# Fitting two helices to a thioesterase domain

An arginine stood out in the target's binding site, flanked in its strand by two leucines and offering both a positive charge and a long side chain to lean against. The target was a thioesterase domain-containing protein, and the binder a 92-residue minibinder.

Target sequence: MESERYWQVDGGREMVETRTLNQDEVKAMMARVNSVPMMHTLDLEILRLDHGECDAMVPRKIEWDGIYQTMHGGILATIADSVTCWAILTQIGAKEKVATTDFNIRFLRPCLTDALCFARVVKLGRTLCVAEADLLDTKGQKVAIAQATYARLHD

Starting binder: DDDVRRVKRRLKRALEAKIKRYSKEELESVLENYLVIVEGYTDDEDGLRRVQIIIRRIIRFLADNGDDDDDPEDFYKAVVKFIDDDDDDDDD

In silico complex, binder last:
Amino acid sequence: MESERYWQVDGGREMVETRTLNQDEVKAMMARVNSVPMMHTLDLEILRLDHGECDAMVPRKIEWDGIYQTMHGGILATIADSVTCWAILTQIGAKEKVATTDFNIRFLRPCLTDALCFARVVKLGRTLCVAEADLLDTKGQKVAIAQATYARLHD
Amino acid sequence: DDDVRRVKRRLKRALEAKIKRYSKEELESVLENYLVIVEGYTDDEDGLRRVQIIIRRIIRFLADNGDDDDDPEDFYKAVVKFIDDDDDDDDD
């Protein structure tokens, strides 16, 4: 019995099998996420935690609509600022302390549905970490893009 | 059943929004990690068990069906239909 996997080399996947998060790492990340009151306020649900990536969904709530009855841009920004942080913590460790130093967002379309946020790490430096996020509506349309820089807090 | 209906709805919406972003293997990995993630969202052991059973059925469906080279849209539509056809439905 061969132990070798039939991996598609051309898929670009896992010639370099990276460390996926094991169950303990996922549990540590979920404990960190659930410790944050804003995650509960948003009803933010984590859909994916992987090495350098985090996907989440936030239901649309009419009390958080903006002036034109679409999800308020500030809510989209809060989602992106949170989920990019979670993406970074999957790589540097769930208990690491970070703070946002720079954040930008571009609003591309009104969001008329629940929001999905897909974040991934762009760069891990010794002090500064950069992540980016796409925010989509439930029809797969990109409603915003964001980028966040976090400083690692060394205690 | 409210937890199960919520998970099904959120998974369907996530799949429909992300249909072009995951290979079959990536989706399997996401769902396997989701089994652990849902433990953080419910204290109801029976509700958790039901949710995990559905997620495992989707994982098995993915393992038994399709190839990474198949049209991703048809593949994800089949998964969404599988979620809708699950008998643990919502008697509205």
């Amino acid at each position: 019995m061969e132990s070798e996997r039939y991996w598609q080399v051309d898929g670009g996947r896992e010639m370099v099998e990276t460390r996926t998060l094991n169950q303990d790492e996922v549990k540590a990340m979920m404990a960190r996420v659930n410790s944050v009151p804003m995650m509960h306020t948003l009803d933010l649900e984590i859909l994916r935690l992987d090495h350098g990536e985090c996907d989440a969904m936030v239901p649309r709530k009419i009390e958080w609509d903006g002036i034109y009855q679409t999800m308020h841009g500030g809510i989209l920004a809060t989602i992106a600022d949170s989920v990019t942080c979670w993406a970074i913590l999957t790589q540097i460790g769930a208990k690491e302390k970070v703070a946002t130093t720079d954040f930008n967002i571009r609003f591309l379309r009104p969001c008329l549905t629940d929001a999905l946020c897909f974040a991934r790490v762009v760069k891990l430096g010794r002090t500064l970490c950069v992540a980016e996020a796409d925010l989509l509506d439930t029809k797969g349309q990109k409603v915003a893009i964001a980028q966040a820089t976090y400083a690692r807090l060394h205690d | 059943d409210d937890d199960v209906r919520r998970v099904k709805r959120r998974l369907k919406r996530a799949l429909e929004a992300k249909i072009k972003r995951y290979s079959k293997e990536e989706l399997e990995s996401v769902l396997e990690n989701y089994l652990v993630i849902v433990e953080g969202y419910t204290d109801d052991e029976d509700g958790l068990r039901r949710v995990q059973i559905i997620i495992r059925r989707i994982i098995r469906f993915l393992a038994d069906n399709g190839d990474d080279d198949d049209d991703p849209e048809d593949f994800y539509k089949a998964v969404v239909k599988f979620i809708d056809d699950d008998d643990d439905d919502d008697d509205d």

Every structure and binding outcome here came from computation, not experiment.

Initially, the binder's first helix paired arginines and a lysine with the target's Glu45, Asp55, Asp114 and Asp134. Its second helix lay against a target helix and the strand carrying that arginine, Arg48.

## 1. Positions 9 and 10

With glutamate in place of Arg9 and serine in place of Arg10, predicted affinity decreased. These first-helix arginines had formed salt bridges to the target's Asp114 and Glu45, respectively. Glu9 found no lasting partner, while Ser10 hydrogen-bonded to Glu45 but gave up packing against target Met57. Poorer charge pairing probably contributed.

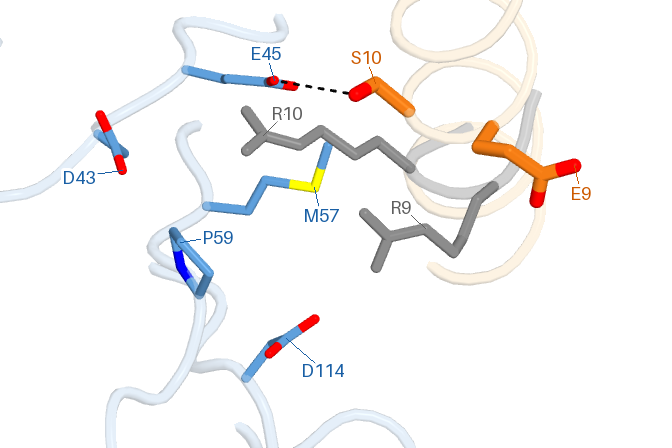
Glutamate in place of Arg9 and serine in place of Arg10, with old side chains gray, new ones orange, and target residues including Glu45, Met57 and Asp114 blue. In every panel, a dashed line is a polar contact in that particular model; the description keeps to bonds found in a majority of the models.

## 2. Positions 30 and 36

Histidine in place of Val30 and leucine in place of Val36 were predicted to strengthen binding, making this mutant the current lead. On the second helix, His30 rested against target Arg48 as valine had. Leu36 kept the target's Gln23 and Val26 but lost Lys27, and binder Asn33 gained packing against target Leu49. These modest changes did not clearly explain the gain.

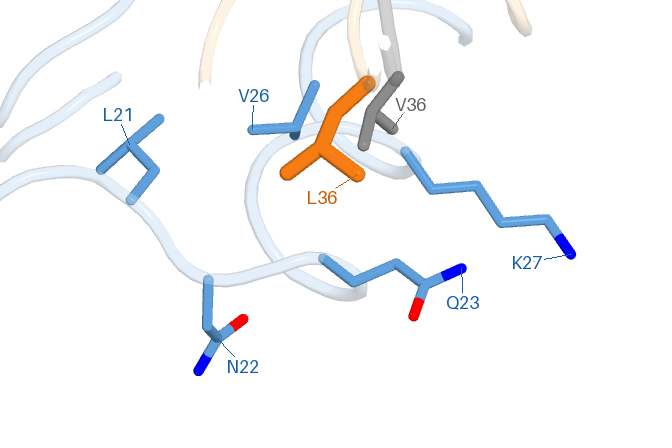
Leucine in place of Val36, with target Gln23, Val26 and Lys27.

## 3. Positions 17 and 34

Proline in place of Ala17, with tryptophan in place of Tyr34, sharply decreased predicted affinity. Pro17 pressed against the target's Leu116 and Phe118, where alanine had only grazed the surface. Trp34 kept target Leu47 and added a hydrogen bond to the neighboring Ile46 backbone. Proline's tendency to disrupt helices may have outweighed these additions, though neither replacement was tested alone.

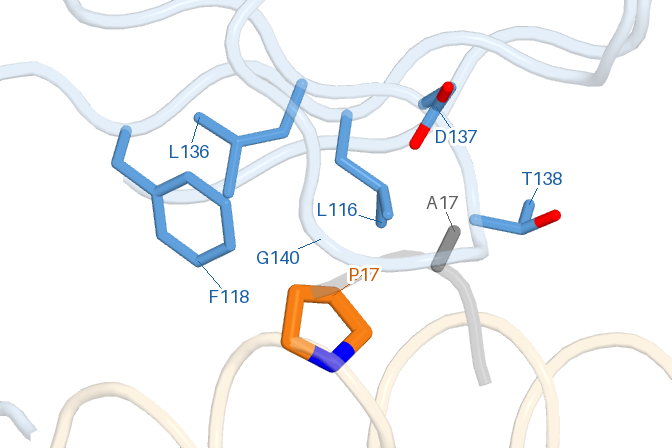
Proline in place of Ala17, with the old binder overlaid on the new pose beside target Leu116, Phe118 and Thr138.

## 4. Position 22

Arginine in place of Tyr22 was predicted to destabilize the complex greatly. In the loop between the helices, tyrosine had brushed target Arg48, whereas arginine made no lasting contact. Extra positive charge near Arg48 may have been unfavorable, but the contacts alone did not explain so large a loss.

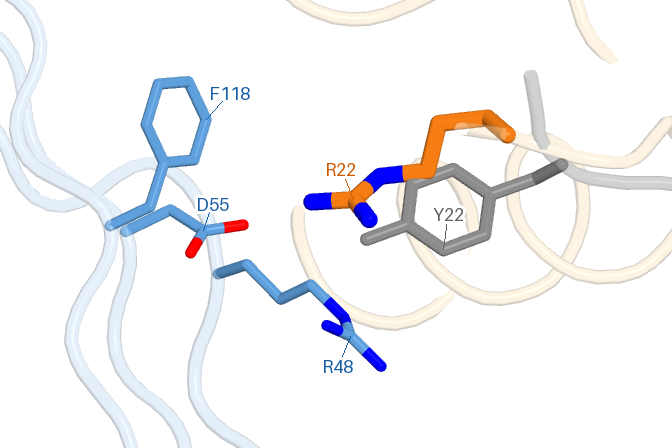
Arginine in place of Tyr22, with target Arg48, Asp55 and Phe118.

## 5. Position 17

Valine in place of Ala17 increased predicted affinity and joined the current lead. Where alanine had skimmed the target, valine settled against its Leu47, Leu116 and Phe118. A slightly larger nonpolar side chain probably filled this hydrophobic patch better. Binder Lys18 and Tyr22 also gained hydrogen bonds.

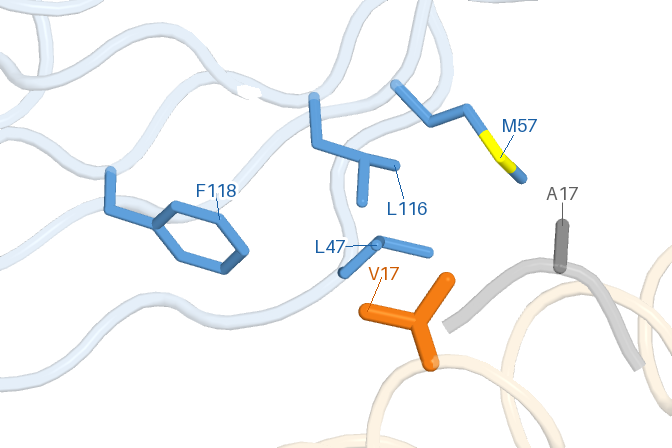
Valine in place of Ala17, with the old binder overlaid on the new pose beside target Leu47, Leu116 and Phe118.

## 6. Position 33

Glutamine in place of Asn33 was predicted to weaken binding. It preserved the hydrogen bond to the target's Leu49 backbone and added packing against Val26 and Leu49. However, binder Tyr34 and Ile37 lost contacts along the target strand, suggesting that the longer side chain fitted at its neighbors' expense.

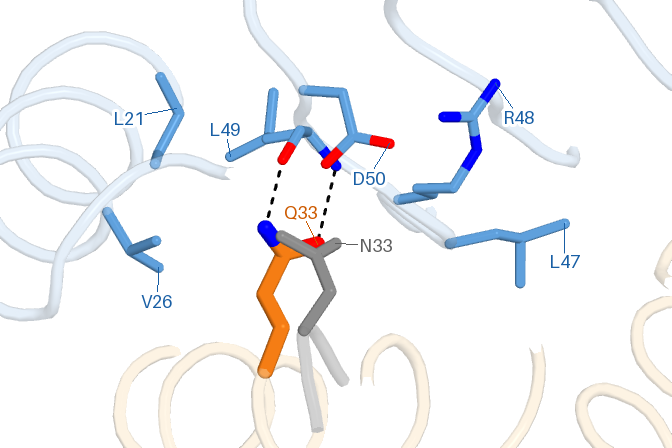
Glutamine in place of Asn33, with target Val26, Arg48 and Leu49.

## 7. Positions 20 and 21

Tyrosine in place of Lys20 and methionine in place of Arg21 left predicted affinity about the same, and neither was kept. Position 20 stayed off the interface. Position 21 traded the target's Phe118 for Leu116, Thr138 and Gly140, while binder Val17 also lost Phe118, so gains and losses may have cancelled.

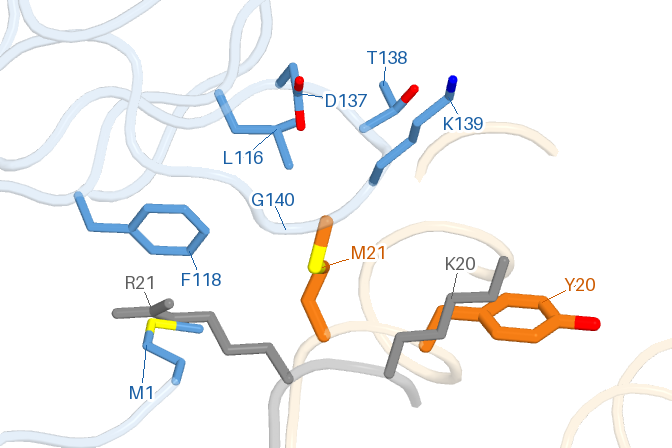
Tyrosine in place of Lys20 and methionine in place of Arg21, with target Leu116, Phe118 and Thr138.

## 8. Positions 22 and 33

With methionine in place of Tyr22 and phenylalanine in place of Asn33, predicted affinity decreased steeply. The original side chains had hydrogen-bonded to target Asp55 and the Leu49 backbone, which these nonpolar replacements could not reproduce. The mutant could not be placed reliably on the target, leaving that explanation tentative.

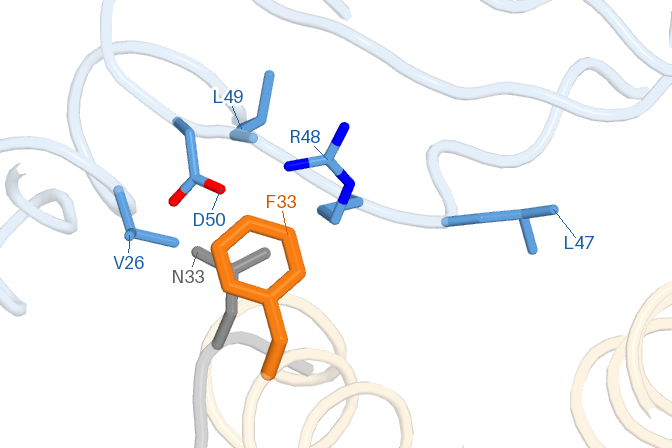
Phenylalanine in place of Asn33, with target Val26, Leu49 and Asp50.

## 9. Positions 21 and 37

Alanine in place of Arg21 and leucine in place of Ile37 were predicted to weaken binding substantially. Ala21 still touched target Phe118, although binder Val17 no longer did. Leu37 retained the target's Met30, Ile46 and Leu49 but exchanged Arg48 for Leu47. Altered branching at this central position may have mattered, as may the lost arginine.

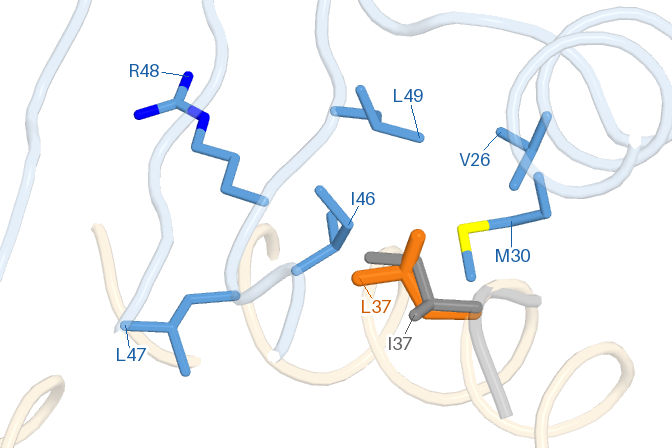
Leucine in place of Ile37, with target Met30, Ile46 and Leu49.

## 10. Positions 14 and 41

Glycine in place of Ala14, alongside phenylalanine in place of Tyr41, brought a large decrease in predicted affinity. Tyr41 had hydrogen-bonded to the target's Ile46 backbone and lain against Met30, Glu45 and Ile46. Phe41 held none of these contacts, suggesting that the hydroxyl had anchored the ring. Position 14 remained peripheral, but glycine could also have loosened the first helix.

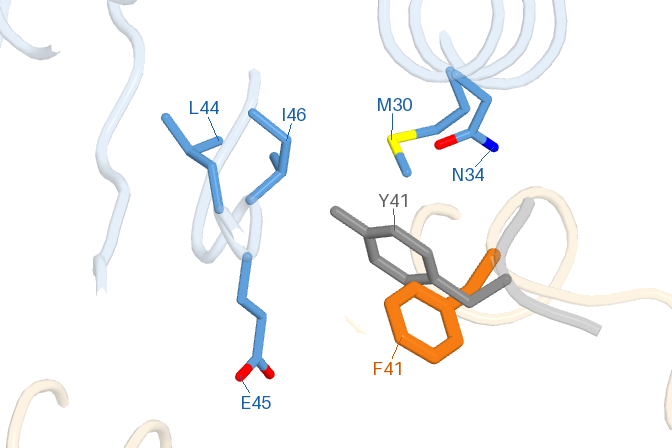
Phenylalanine in place of Tyr41, with target Met30, Glu45 and Ile46.

## 11. Positions 16 and 40

Glutamine in place of Glu16 and phenylalanine in place of Gly40 were predicted to stabilize the complex, and both entered the current lead. Glycine's backbone hydrogen bond to target Asn34 gave way to a ring lying against Lys27 and Met30 on the target helix. Gln16 gained only a glancing contact with target Thr138. The new nonpolar packing plausibly helped, although its contribution was not isolated.

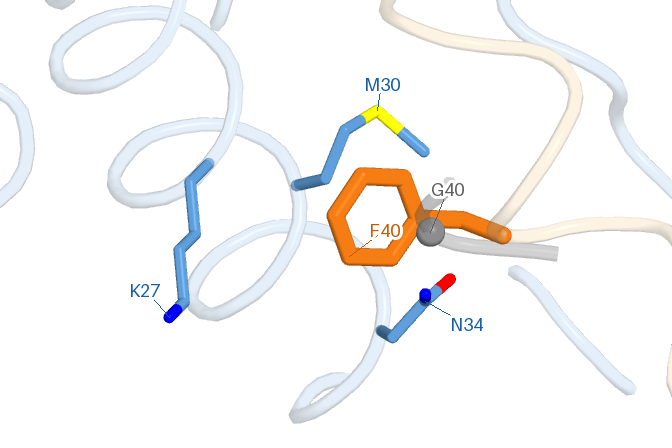
Phenylalanine in place of Gly40, with target Lys27, Met30 and Asn34.

## 12. Positions 7 and 33

With phenylalanine in place of Val7 and glutamine in place of Asn33, predicted affinity was essentially unchanged, and the current lead stood. Position 7 never engaged the target. Gln33 again kept the hydrogen bond and reached target Val26, while binder Ile37 lost target Leu49. Why this mutant avoided the earlier glutamine's penalty was unclear.

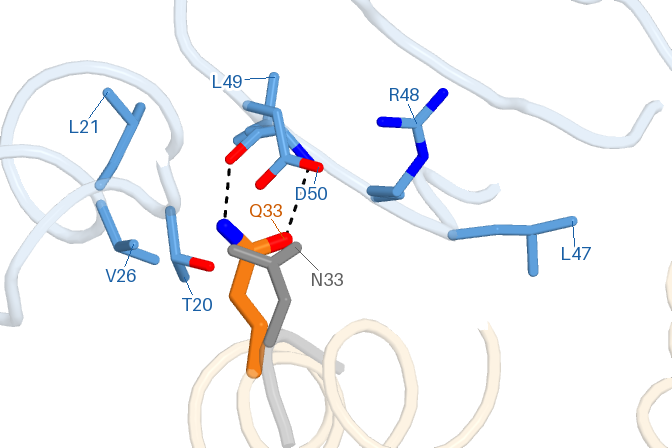
Glutamine in place of Asn33, with target Leu21, Val26 and Leu49.

## 13. Positions 17 and 40

Alanine in place of Val17 and leucine in place of Phe40 decreased predicted affinity. Ala17 touched the target's Leu116 and Thr138 but lost Phe118 and Gly140. Leu40 kept target Lys27 and swapped Met30 for Val26. Either smaller side chain may have covered its hydrophobic patch less well.

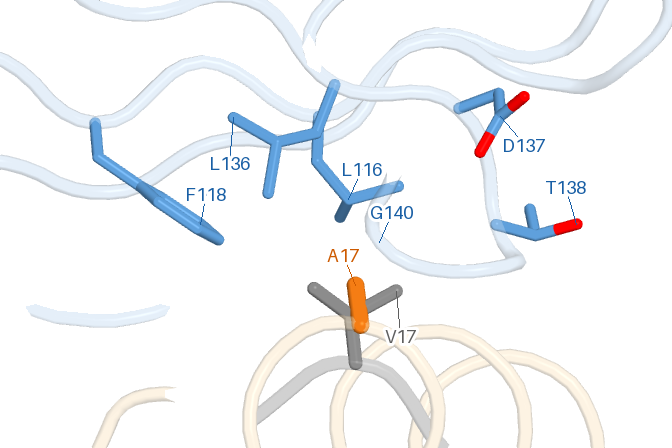
Alanine in place of Val17, with target Leu116, Phe118 and Thr138.

## 14. Positions 21 and 40

Threonine in place of Arg21, with methionine in place of Phe40, was predicted to destabilize the complex severely. The binder shifted, and position 21 left the target's Phe118 and the Asp134 salt bridge to hydrogen-bond with target Arg19. Met40 preserved packing against target Lys27 and Met30, hinting that the trouble lay more with the missing arginine.

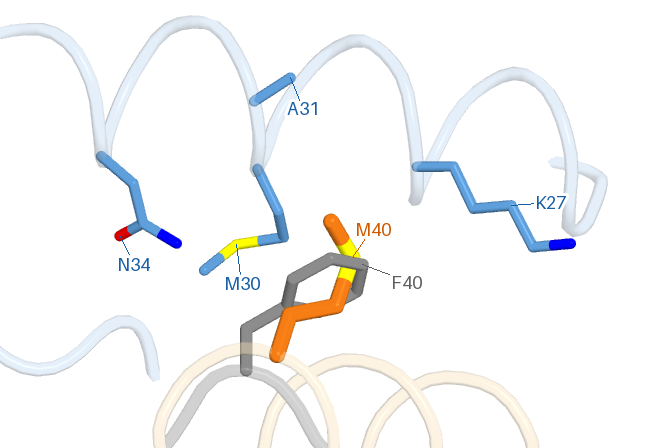
Methionine in place of Phe40, with target Lys27, Met30 and Asn34.

## 15. Positions 16 and 22

Methionine in place of Gln16 and glutamate in place of Tyr22 made little difference to predicted affinity and were not retained. Position 16 still grazed target Thr138. Glu22 gave up packing against target Phe118 and sat near the similarly charged Asp55. The contacts did not explain why this was tolerated.

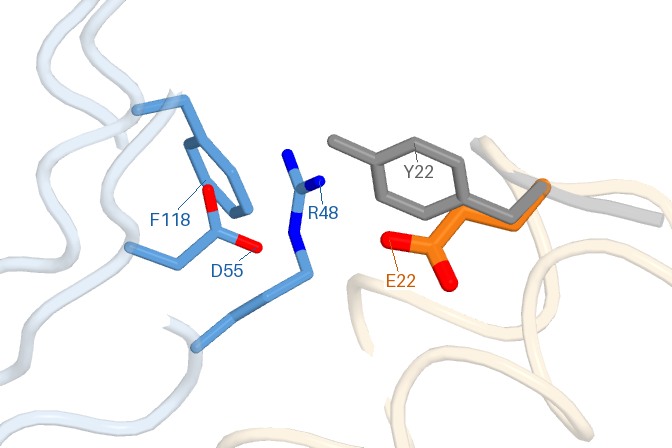
Glutamate in place of Tyr22, with target Arg48, Asp55 and Phe118.

## 16. Positions 30 and 40

Phenylalanine in place of His30 and leucine in place of Phe40 greatly decreased predicted affinity. No reliable arrangement emerged, so the new contacts were unknown. His30 had both leaned on and hydrogen-bonded to target Arg48, and phenylalanine could not supply that bond. Losing the ring at position 40 may have added to the cost.

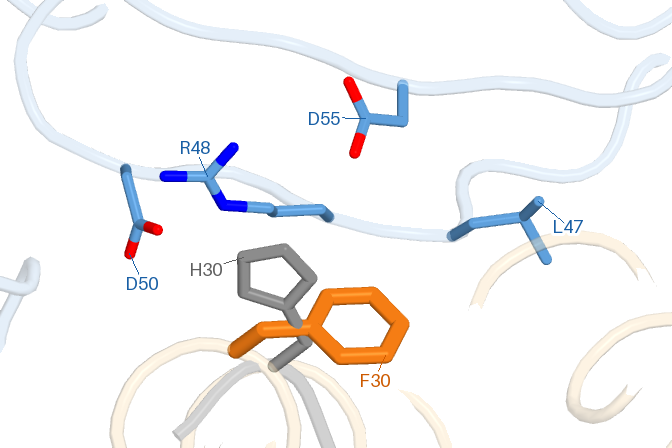
Phenylalanine in place of His30, with target Leu47, Arg48 and Asp50.

## 17. Positions 30 and 40

Arginine in place of His30 and histidine in place of Phe40 were predicted to weaken binding markedly. Arg30 gained a salt bridge to target Glu53 but lost the hydrogen bond to Arg48 and put positive charge beside it. His40 kept the target's Lys27 and Met30 with a more polar ring. Repulsion, poorer hydrophobic packing or both could have been responsible.

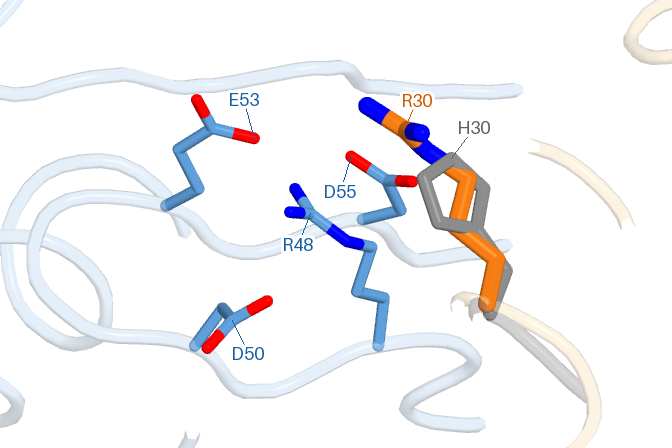
Arginine in place of His30, with target Arg48, Glu53 and Asp55.

## What this target wants from a binder

The best design was mutant 11, carrying Gln16, Val17, His30, Leu36 and Phe40. Its interface was modelled with confidence, and its predicted affinity was far above the starting binder's.

Final binder: DDDVRRVKRRLKRALQVKIKRYSKEELESHLENYLLIVEFYTDDEDGLRRVQIIIRRIIRFLADNGDDDDDPEDFYKAVVKFIDDDDDDDDD

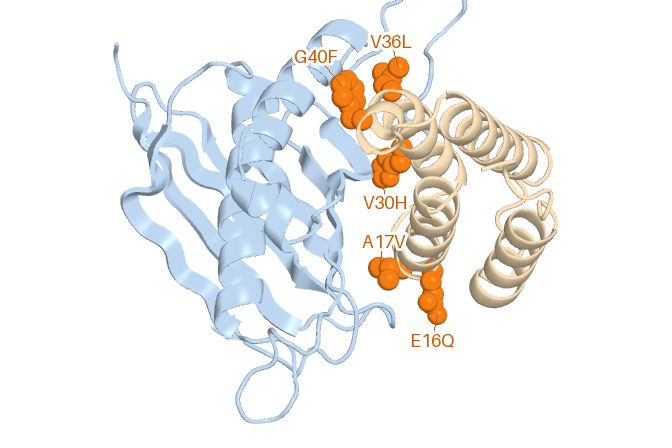
The final complex, with the target pale blue, the binder pale orange and side chains that differ from the start as orange spheres.

On the binder's first helix, the predictions favored positive side chains at 9, 10, 13, 18 and 21 facing the target's acidic residues, with a compact, nonpolar valine at 17 against target Phe118.

On the second helix, they favored hydrophobic Leu36, Ile37 and Phe40 against the target helix. Hydrogen bonds tied this face to the target strand: binder His30 to Arg48, and binder Asn33 and Tyr41 to the backbone of Leu49 and Ile46.

The predictions argued against arginine at 22 and found no benefit in lengthening Asn33. Less certainly, because the replacements came in pairs, they disfavored stripping positive charge from 9 and 10, putting proline or glycine in the first helix, replacing Ile37 or Phe40, setting a positive side chain at 30 beside target Arg48, and giving up the hydrogen-bonding groups at 30, 33 and 41.